The target is a transcriptional repressor from an unclassified Eggerthella.

Target sequence: MNKNAQIILDTINASTDHPTAEQVYLHLKERGTKVSMATVYNNLASLYAKGLIRKVAVPGFPDRYDNVTRHDHLVCQNCGRLVDVSLEDFTESIQRDSGAQIISYDLNVTYLCPECTEARVGKDALHN

Starting nanobody binder, numbered sequentially along the chain: QVQLQESGGGLVQAGGSLRLSCAASGNIPNIIESGWYRQAPGKEREFVAGIFGGGNTNYADSVKGRFTISRDNAKNTVYLQMNSLKPEDTAVYYCAVRRFGSRTSLESATYWGQGTQVTVSS

Backbone model:
Amino acid sequence: MNKNAQIILDTINASTDHPTAEQVYLHLKERGTKVSMATVYNNLASLYAKGLIRKVAVPGFPDRYDNVTRHDHLVCQNCGRLVDVSLEDFTESIQRDSGAQIISYDLNVTYLCPECTEARVGKDALHN
Amino acid sequence: QVQLQESGGGLVQAGGSLRLSCAASGNIPNIIESGWYRQAPGKEREFVAGIFGGGNTNYADSVKGRFTISRDNAKNTVYLQMNSLKPEDTAVYYCAVRRFGSRTSLESATYWGQGTQVTVSS
């Protein structure tokens, strides 16, 4: 693994929030690492393909990246923010119900976060 | 509101050693990397050493094998042990702590110390 890929992996594994590729790029740039945004995407894609990181796709928002041992996520449909949740491991039940030997799964739960819920309720109070 | 304070700089003869300390005045959540940078007169600030939140360390090639970064989480302090010092290590050394934003806080931020002078005489 090259030096830039290792720094990117360490950055994602150190994060307690789910960084975007731009946040990773800015971190490398601030370290004085000469790297393009394209190089960051290529390294992220390679790390994801190797199973070393997870990718959370949120329609209409930038992809986010996470540690492979992290939990499932709640995704706000309005602002795109992610919240880690501790759910049980569904591997066994998915294998049982599907009849397949699964390699991995990603569970992202769409909801409306408290901040967006309060804003929408104030806006839509007249629409029952 | 959190301040970083470096200490341990000074004048030392070539081949000598110094230990820099960087103490934070409070807890900084969501630290990605704590590190040391240096700036010599007429040069750009450059990365020296970093320690990630997960404990992995990284070094500039010019200092690898001579410098060691470490962290004491109980004291909110990051250290740089500098051995086998050379005149080209002469610079102002800055401590930096970088955090990413979270859903409950402002965007990503980098905290910098005021710097400590290290001068290596031949």
């Amino acid at each position: 693994m090259n030096k830039n890929a290792q720094i990117i992996l360490d950055t994602i594994n150190a994060s307690t929030d789910h960084p975007t590729a731009e946040q990773v790029y800015l971190h490398l740039k601030e370290r004085g690492t000469k790297v393009s945004m394209a190089t960051v995407y290529n390294n992220l894609a390679s790390l994801y393909a190797k199973g070393l990181i997870r990718k959370v796709a949120v329609p209409g928002f930038p992809d986010r990246y996470d540690n492979v041992t992290r939990h499932d996520h709640l995704v706000c449909q309005n602002c795109g923010r992610l919240v880690d949740v501790s759910l049980e491991d569904f591997t066994e039940s998915i294998q049982r119900d599907s009849g397949a030997q699964i390699i991995s799964y990603d569970l992202n739960v769409t909801y409306l976060c408290p901040e967006c819920t309060e804003a929408r309720v104030g806006k839509d109070a007249l629409h029952n | 509101q959190v301040q970083l304070q470096e200490s341990g700089g000074g004048l030392v003869q070539a081949g000598g050693s110094l230990r820099l300390s960087c103490a934070a005045s409070g807890n900084i959540p969501n630290i990605i990397e704590s590190g040391w940078y240096r700036q010599a007169p007429g040069k750009e600030r450059e990365f020296v050493a970093g320690i990630f939140g997960g404990g992995n360390t990284n070094y500039a090639d010019s200092v690898k094998g001579r410098f060691t970064i470490s962290r004491d989480n109980a004291k909110n302090t990051v250290y740089l042990q500098m051995n086998s010092l050379k005149p080209e290590d002469t610079a102002v050394y800055y401590c930096a702590v970088r955090r990413f934003g979270s859903r409950t806080s402002l965007e990503s931020a980098t905290y910098w110390g005021q710097g400590t002078q290290v001068t290596v005489s031949s």

All structures and changes in binding described here come from computation, not experiment.

Binder F52, in CDR2, rests against target I7, D10 and T11. What does F52->Y do?

Result: The substitution is predicted to be strongly deleterious, and no reliable complex emerges. Tyrosine adds only a hydroxyl, so this patch may lack room for it or a partner to bond with it.

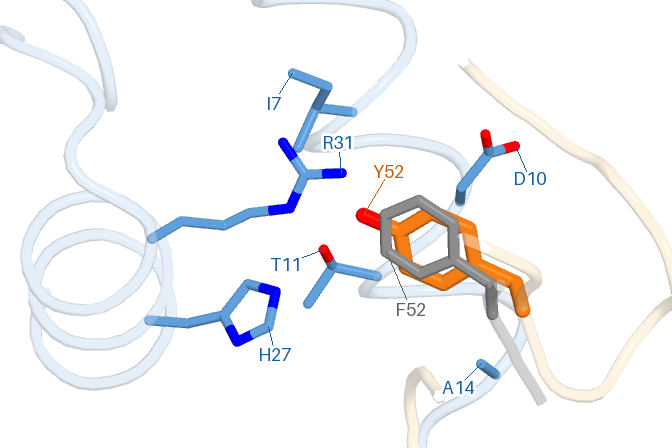
F52->Y beside target I7, D10 and T11, with the old side chain gray, the new one orange and target residues blue. Only one of the repeated predictions is pictured each time, with dashes for its possible hydrogen bonds; a bond that most other predictions lack is treated as absent in the text.

What if binder G101, a CDR3 residue that grazes target D17 and Q23, gains a side chain through G101->L?

Result: A strongly deleterious effect is predicted, with no dependable binding position. Glycine's faint contacts do not explain this, though leucine might disturb the loop.

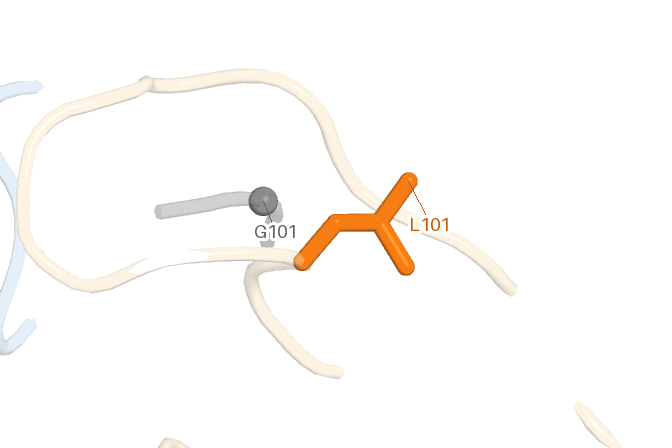
G101->L, overlaid on the working design's pose.

Binder F100, also in CDR3, lies against target T11, P19, Q23 and H27. How does F100->V fare?

Result: This step is predicted to be severely deleterious, leaving the binder's placement uncertain. Valine is probably too short to span the surface the ring covers.

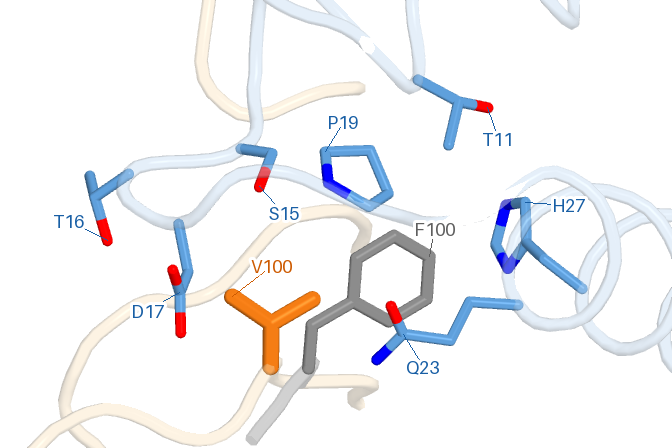
F100->V, overlaid on the earlier pose near target T11, P19, Q23 and H27.

What happens with F52->I and F100->W together, changing the binder rings that meet target I7, D10 and T11, and T11, P19, Q23 and H27, respectively?

Result: The pair is predicted to be strongly deleterious and yields no trustworthy complex. Both side chains remain hydrophobic, which suggests that shape matters, but their effects cannot be separated.

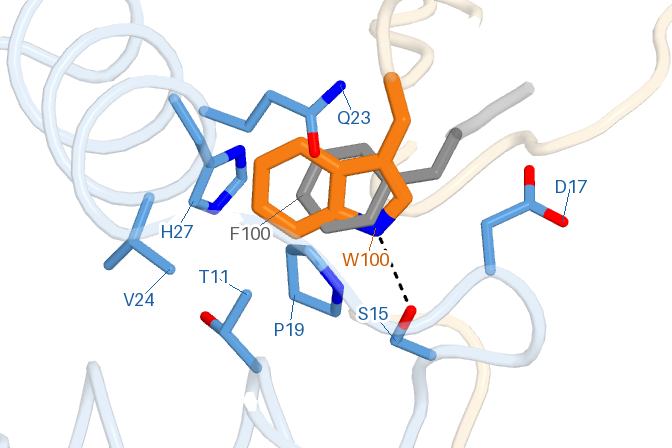
F100->W among target T11, P19, Q23 and H27.

How does G101->N compare with the binder's glycine, which brushes target D17 and Q23?

Result: It is predicted to be neutral, and the working design keeps glycine. N101 skims target Q23, while binder R98 trades its hydrogen bond to target H27 for one to the backbone of target E30. Asparagine is close to leucine in size, so polarity or shape may decide what fits here.

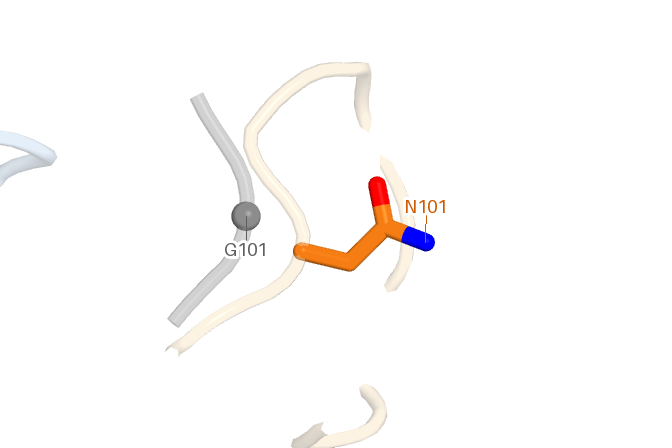
G101->N, with no target residue near enough to draw.

Binder F52 covers target I7, D10 and T11, while R98 in CDR3 hydrogen-bonds to target H27 and forms a salt bridge with target E30. What follows from F52->S with R98->G?

Result: The predicted effect is strongly deleterious, and the binder cannot be placed reliably. Losing the ring, the charge pair or both could be responsible.

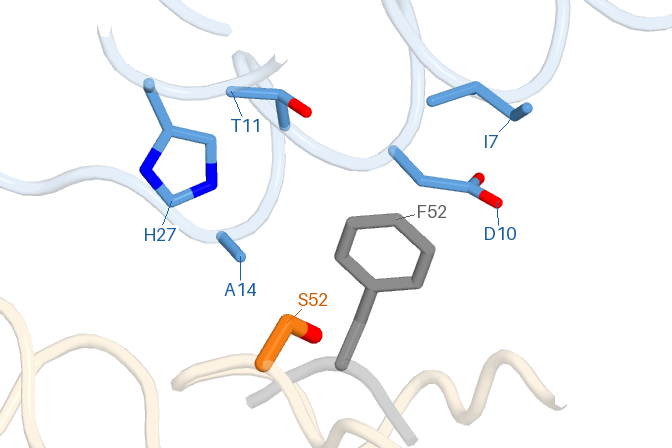
F52->S beside target I7, D10 and T11.

What about F52->Y, at the binder ring facing target I7, D10 and T11, combined with N58->V, at a CDR2 residue hydrogen-bonded to target R31?

Result: Together they are predicted to be highly deleterious, with no convincing complex. F52->Y does similar harm alone, so little can be learned about the valine.

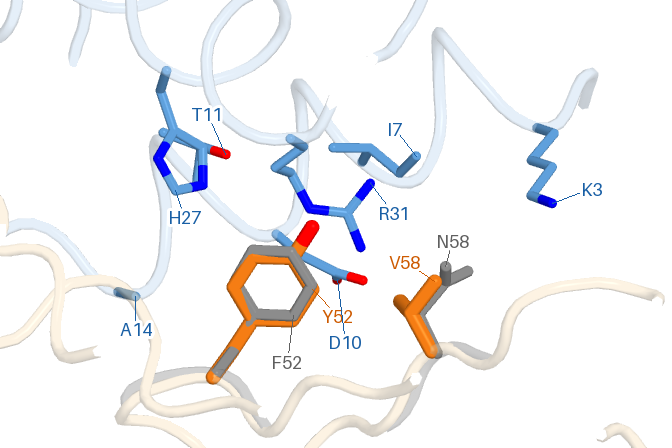
F52->Y and N58->V, overlaid on the earlier pose near target K3, I7, D10 and R31.

Binder N30, in CDR1, hydrogen-bonds to target T16, and binder F52 sits on target I7, D10 and T11. How do N30->F and F52->W fare together?

Result: This combination is predicted to be strongly deleterious, and its contacts are unresolved. A lost hydrogen bond and an oversized ring are both plausible causes.

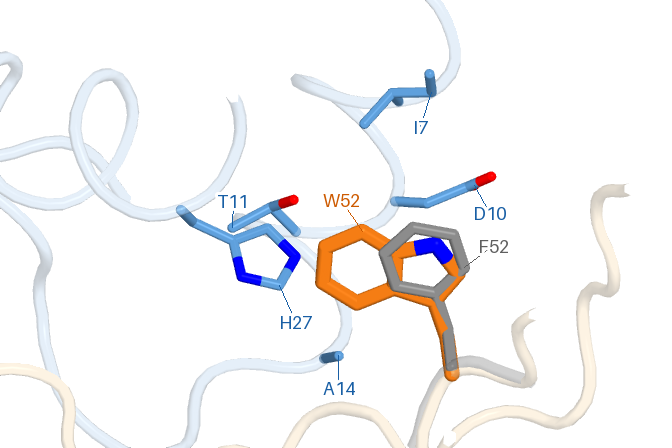
F52->W, overlaid on the earlier pose beside target I7, D10 and T11.

What does G101->I do where the binder lightly meets target D17 and Q23?

Result: Isoleucine is predicted to be strongly deleterious, giving no reliable arrangement. Taken with leucine and asparagine, it suggests that this loop position accepts a polar side chain more readily than a branched, greasy one.

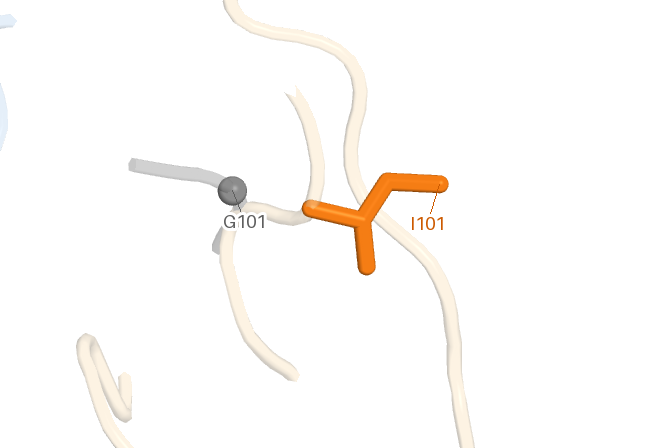
G101->I, with no target residue within drawing range.

Binder I32, in CDR1, nestles against target T11, S15 and H27, and binder F52 against target I7, D10 and T11. What comes of I32->Y with F52->Y?

Result: The step is predicted to be severely deleterious, with the binding position in doubt. Tyrosine might crowd position 32, but F52->Y alone could account for the loss.

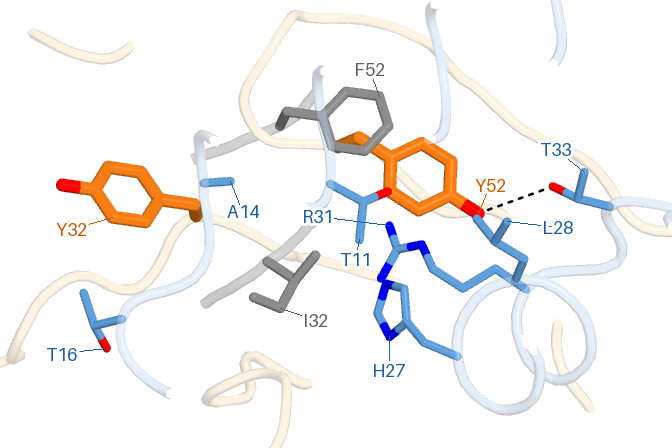
I32->Y and F52->Y near target T11, A14, H27 and R31.

Binder E33, in CDR1, hydrogen-bonds to target H27 and forms a salt bridge with target R31, whereas binder S102, in CDR3, only brushes target D17 and R81. What is the effect of E33->V with S102->K?

Result: The pair is predicted to be deleterious, and no dependable complex is found. Valine cannot make glutamate's polar interactions, a likely cost, although the lysine may contribute.

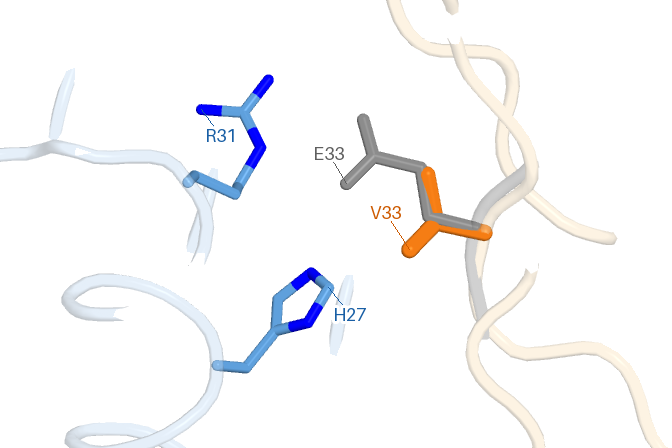
E33->V, overlaid on the earlier pose beside target H27 and R31.

Binder N58 hydrogen-bonds to target R31, and binder S102 grazes target D17 and R81. What do N58->D and S102->N do together?

Result: They are predicted to be beneficial, and both enter the working design. D58 forms salt bridges with target K3 and R31, and the backbone of binder Y59 gains a hydrogen bond to that lysine. N102 only skims target D17. Placing an acid between basic residues seems the likelier source of the gain, but neither substitution is tested alone.

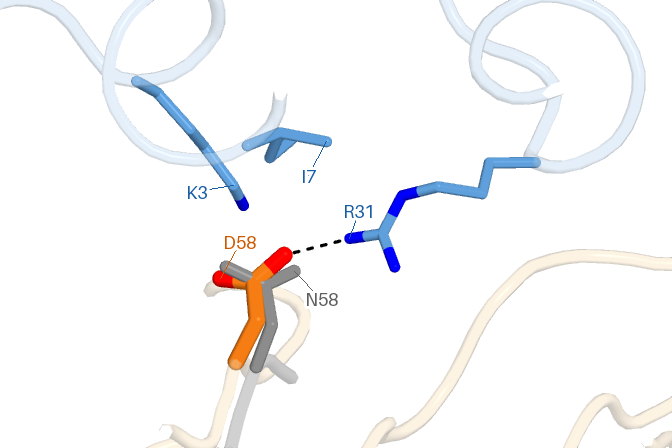
N58->D with target K3, I7 and R31.

Binder R103, in CDR3, has only glancing contact with target R64 and C79. What happens when R103->D reverses its charge?

Result: The reversal is predicted to be beneficial and is carried forward. D103 just reaches target R81, so direct contacts explain little. An acid may simply suit the nearby target arginines better than another positive charge does.

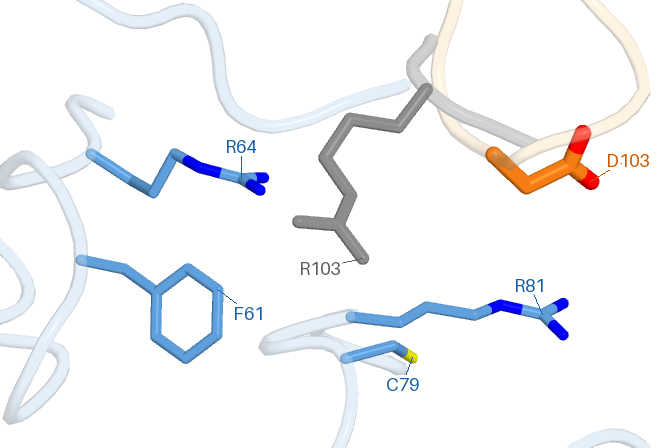
R103->D near target F61, R64, C79 and R81.

Binder D58 now pairs with target K3 and R31, while binder G101 brushes target D17 and Q23. How do D58->W and G101->H fare?

Result: A deleterious effect is predicted, so neither is kept. W58 lies against target K3, Q6 and I7 and hydrogen-bonds to target D10, while H101 grazes target D17. Binder F52 reaches target A14, binder R98 shifts its hydrogen bond from target H27 to the E30 backbone, and binder T110 loses its bond to target E30. The new packing may not repay the lost salt bridges, though histidine could share the blame.

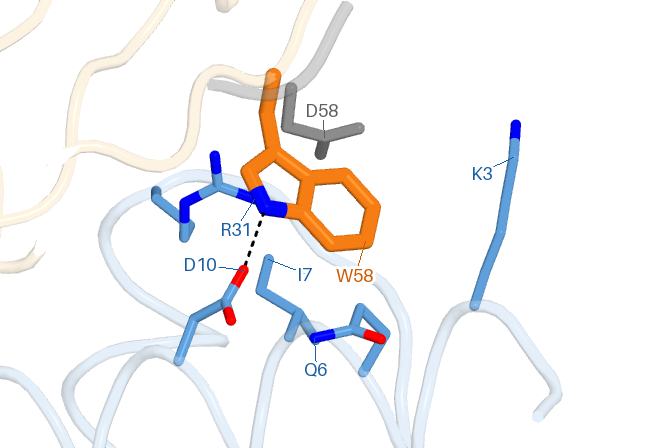
D58->W among target K3, Q6, I7, D10 and R31.

What does E33->G do, given the binder glutamate's hydrogen bond to target H27 and salt bridge with target R31?

Result: It is predicted to be strongly deleterious, leaving no credible placement. As with the earlier valine variant, the missing carboxylate probably matters, and glycine may also loosen the backbone.

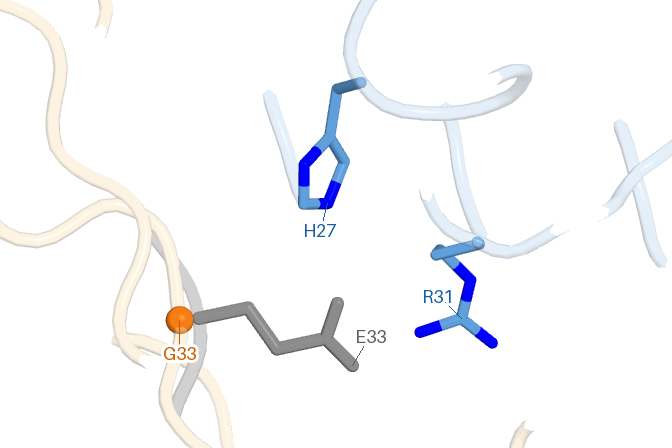
E33->G, overlaid on the earlier pose beside target H27 and R31.

Binder I32 touches target T11, S15 and H27. What if I32->V shortens it by a carbon?

Result: The change is predicted to be neutral, and isoleucine stays. V32 retains only target T11, binder F52 loses target I7, and binder F100 exchanges target H27 for S15. The backbones of binder G101 and N102 gain hydrogen bonds to target D17, perhaps offsetting the reduced packing.

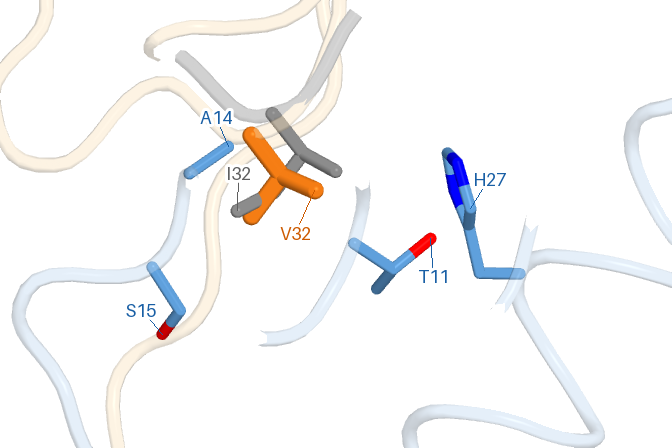
I32->V near target T11, A14, S15 and H27.

What about I32->V with R98->S, where binder I32 meets target T11, S15 and H27, and binder R98 bonds to target H27 and pairs with target E30?

Result: This step is predicted to be neutral, leaving the working design unchanged. V32 touches target T11 and H27, and S98 hydrogen-bonds to target E30. Binder F100 reaches target D17, and binder N102 hydrogen-bonds to target Q23 and the backbone of target H18. The R98 salt bridge appears dispensable here, possibly because these new contacts compensate.

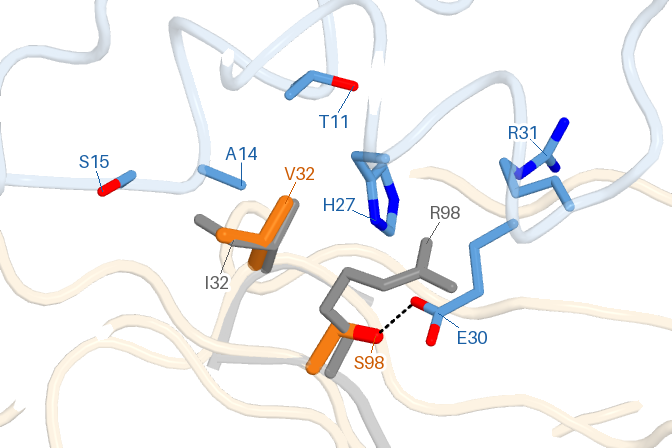
I32->V and R98->S with target T11, H27, E30 and R31.

Binder T104, in CDR3, makes light contact with target E115. How does T104->F fare?

Result: Phenylalanine is predicted to be strongly deleterious, with no reliable complex, and the working design keeps threonine. That one faint contact does not explain the loss, though a bulky, nonpolar ring may reshape the loop or sit poorly by the charged target surface.

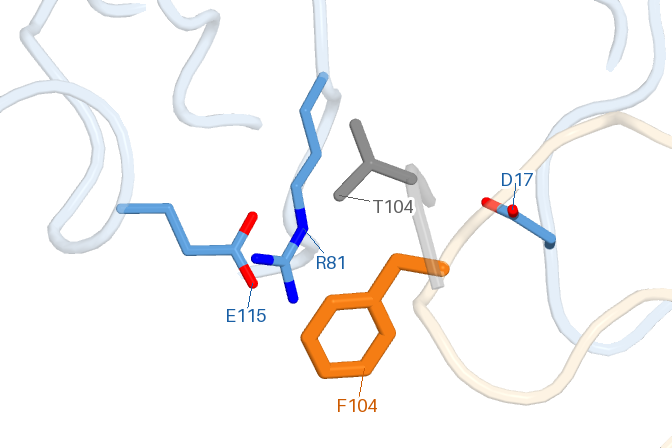
T104->F, overlaid on the earlier pose near target D17, R81 and E115.

The best design overall carries N58->D, S102->N and R103->D. It is predicted to bind far better than the starting design, with moderate confidence in its modelled interface.

Final sequence: QVQLQESGGGLVQAGGSLRLSCAASGNIPNIIESGWYRQAPGKEREFVAGIFGGGNTDYADSVKGRFTISRDNAKNTVYLQMNSLKPEDTAVYYCAVRRFGNDTSLESATYWGQGTQVTVSS

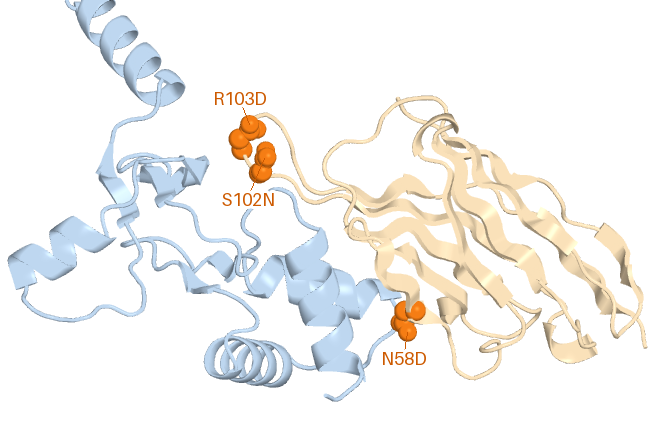
The whole final complex, with the target pale blue, the binder pale orange and side chains that differ from the start as orange spheres.

What does this target want from a binder? The predictions favor a closely fitted hydrophobic center: phenylalanine at binder 52 against target I7, D10 and T11, phenylalanine at 100 against target T11, P19, Q23 and H27, and isoleucine or valine at 32. Around it they favor acids facing basic residues, with binder E33 at target R31, binder D58 between target K3 and R31, and binder D103 near target R81. Binder N30 and N56 add hydrogen bonds to target T16 and D10, and framework Y37 and F47 rest against target R31. A polar partner for target E30 suits binder 98, whether arginine or, alongside V32, serine.

The predictions argue against even an added hydroxyl on binder F52, shrinking F100, removing the acid at 33, or putting leucine or isoleucine at 101 or phenylalanine at 104. Every combination that replaces F52 or removes the acid at 58 also fares worse, although those steps do not isolate a cause.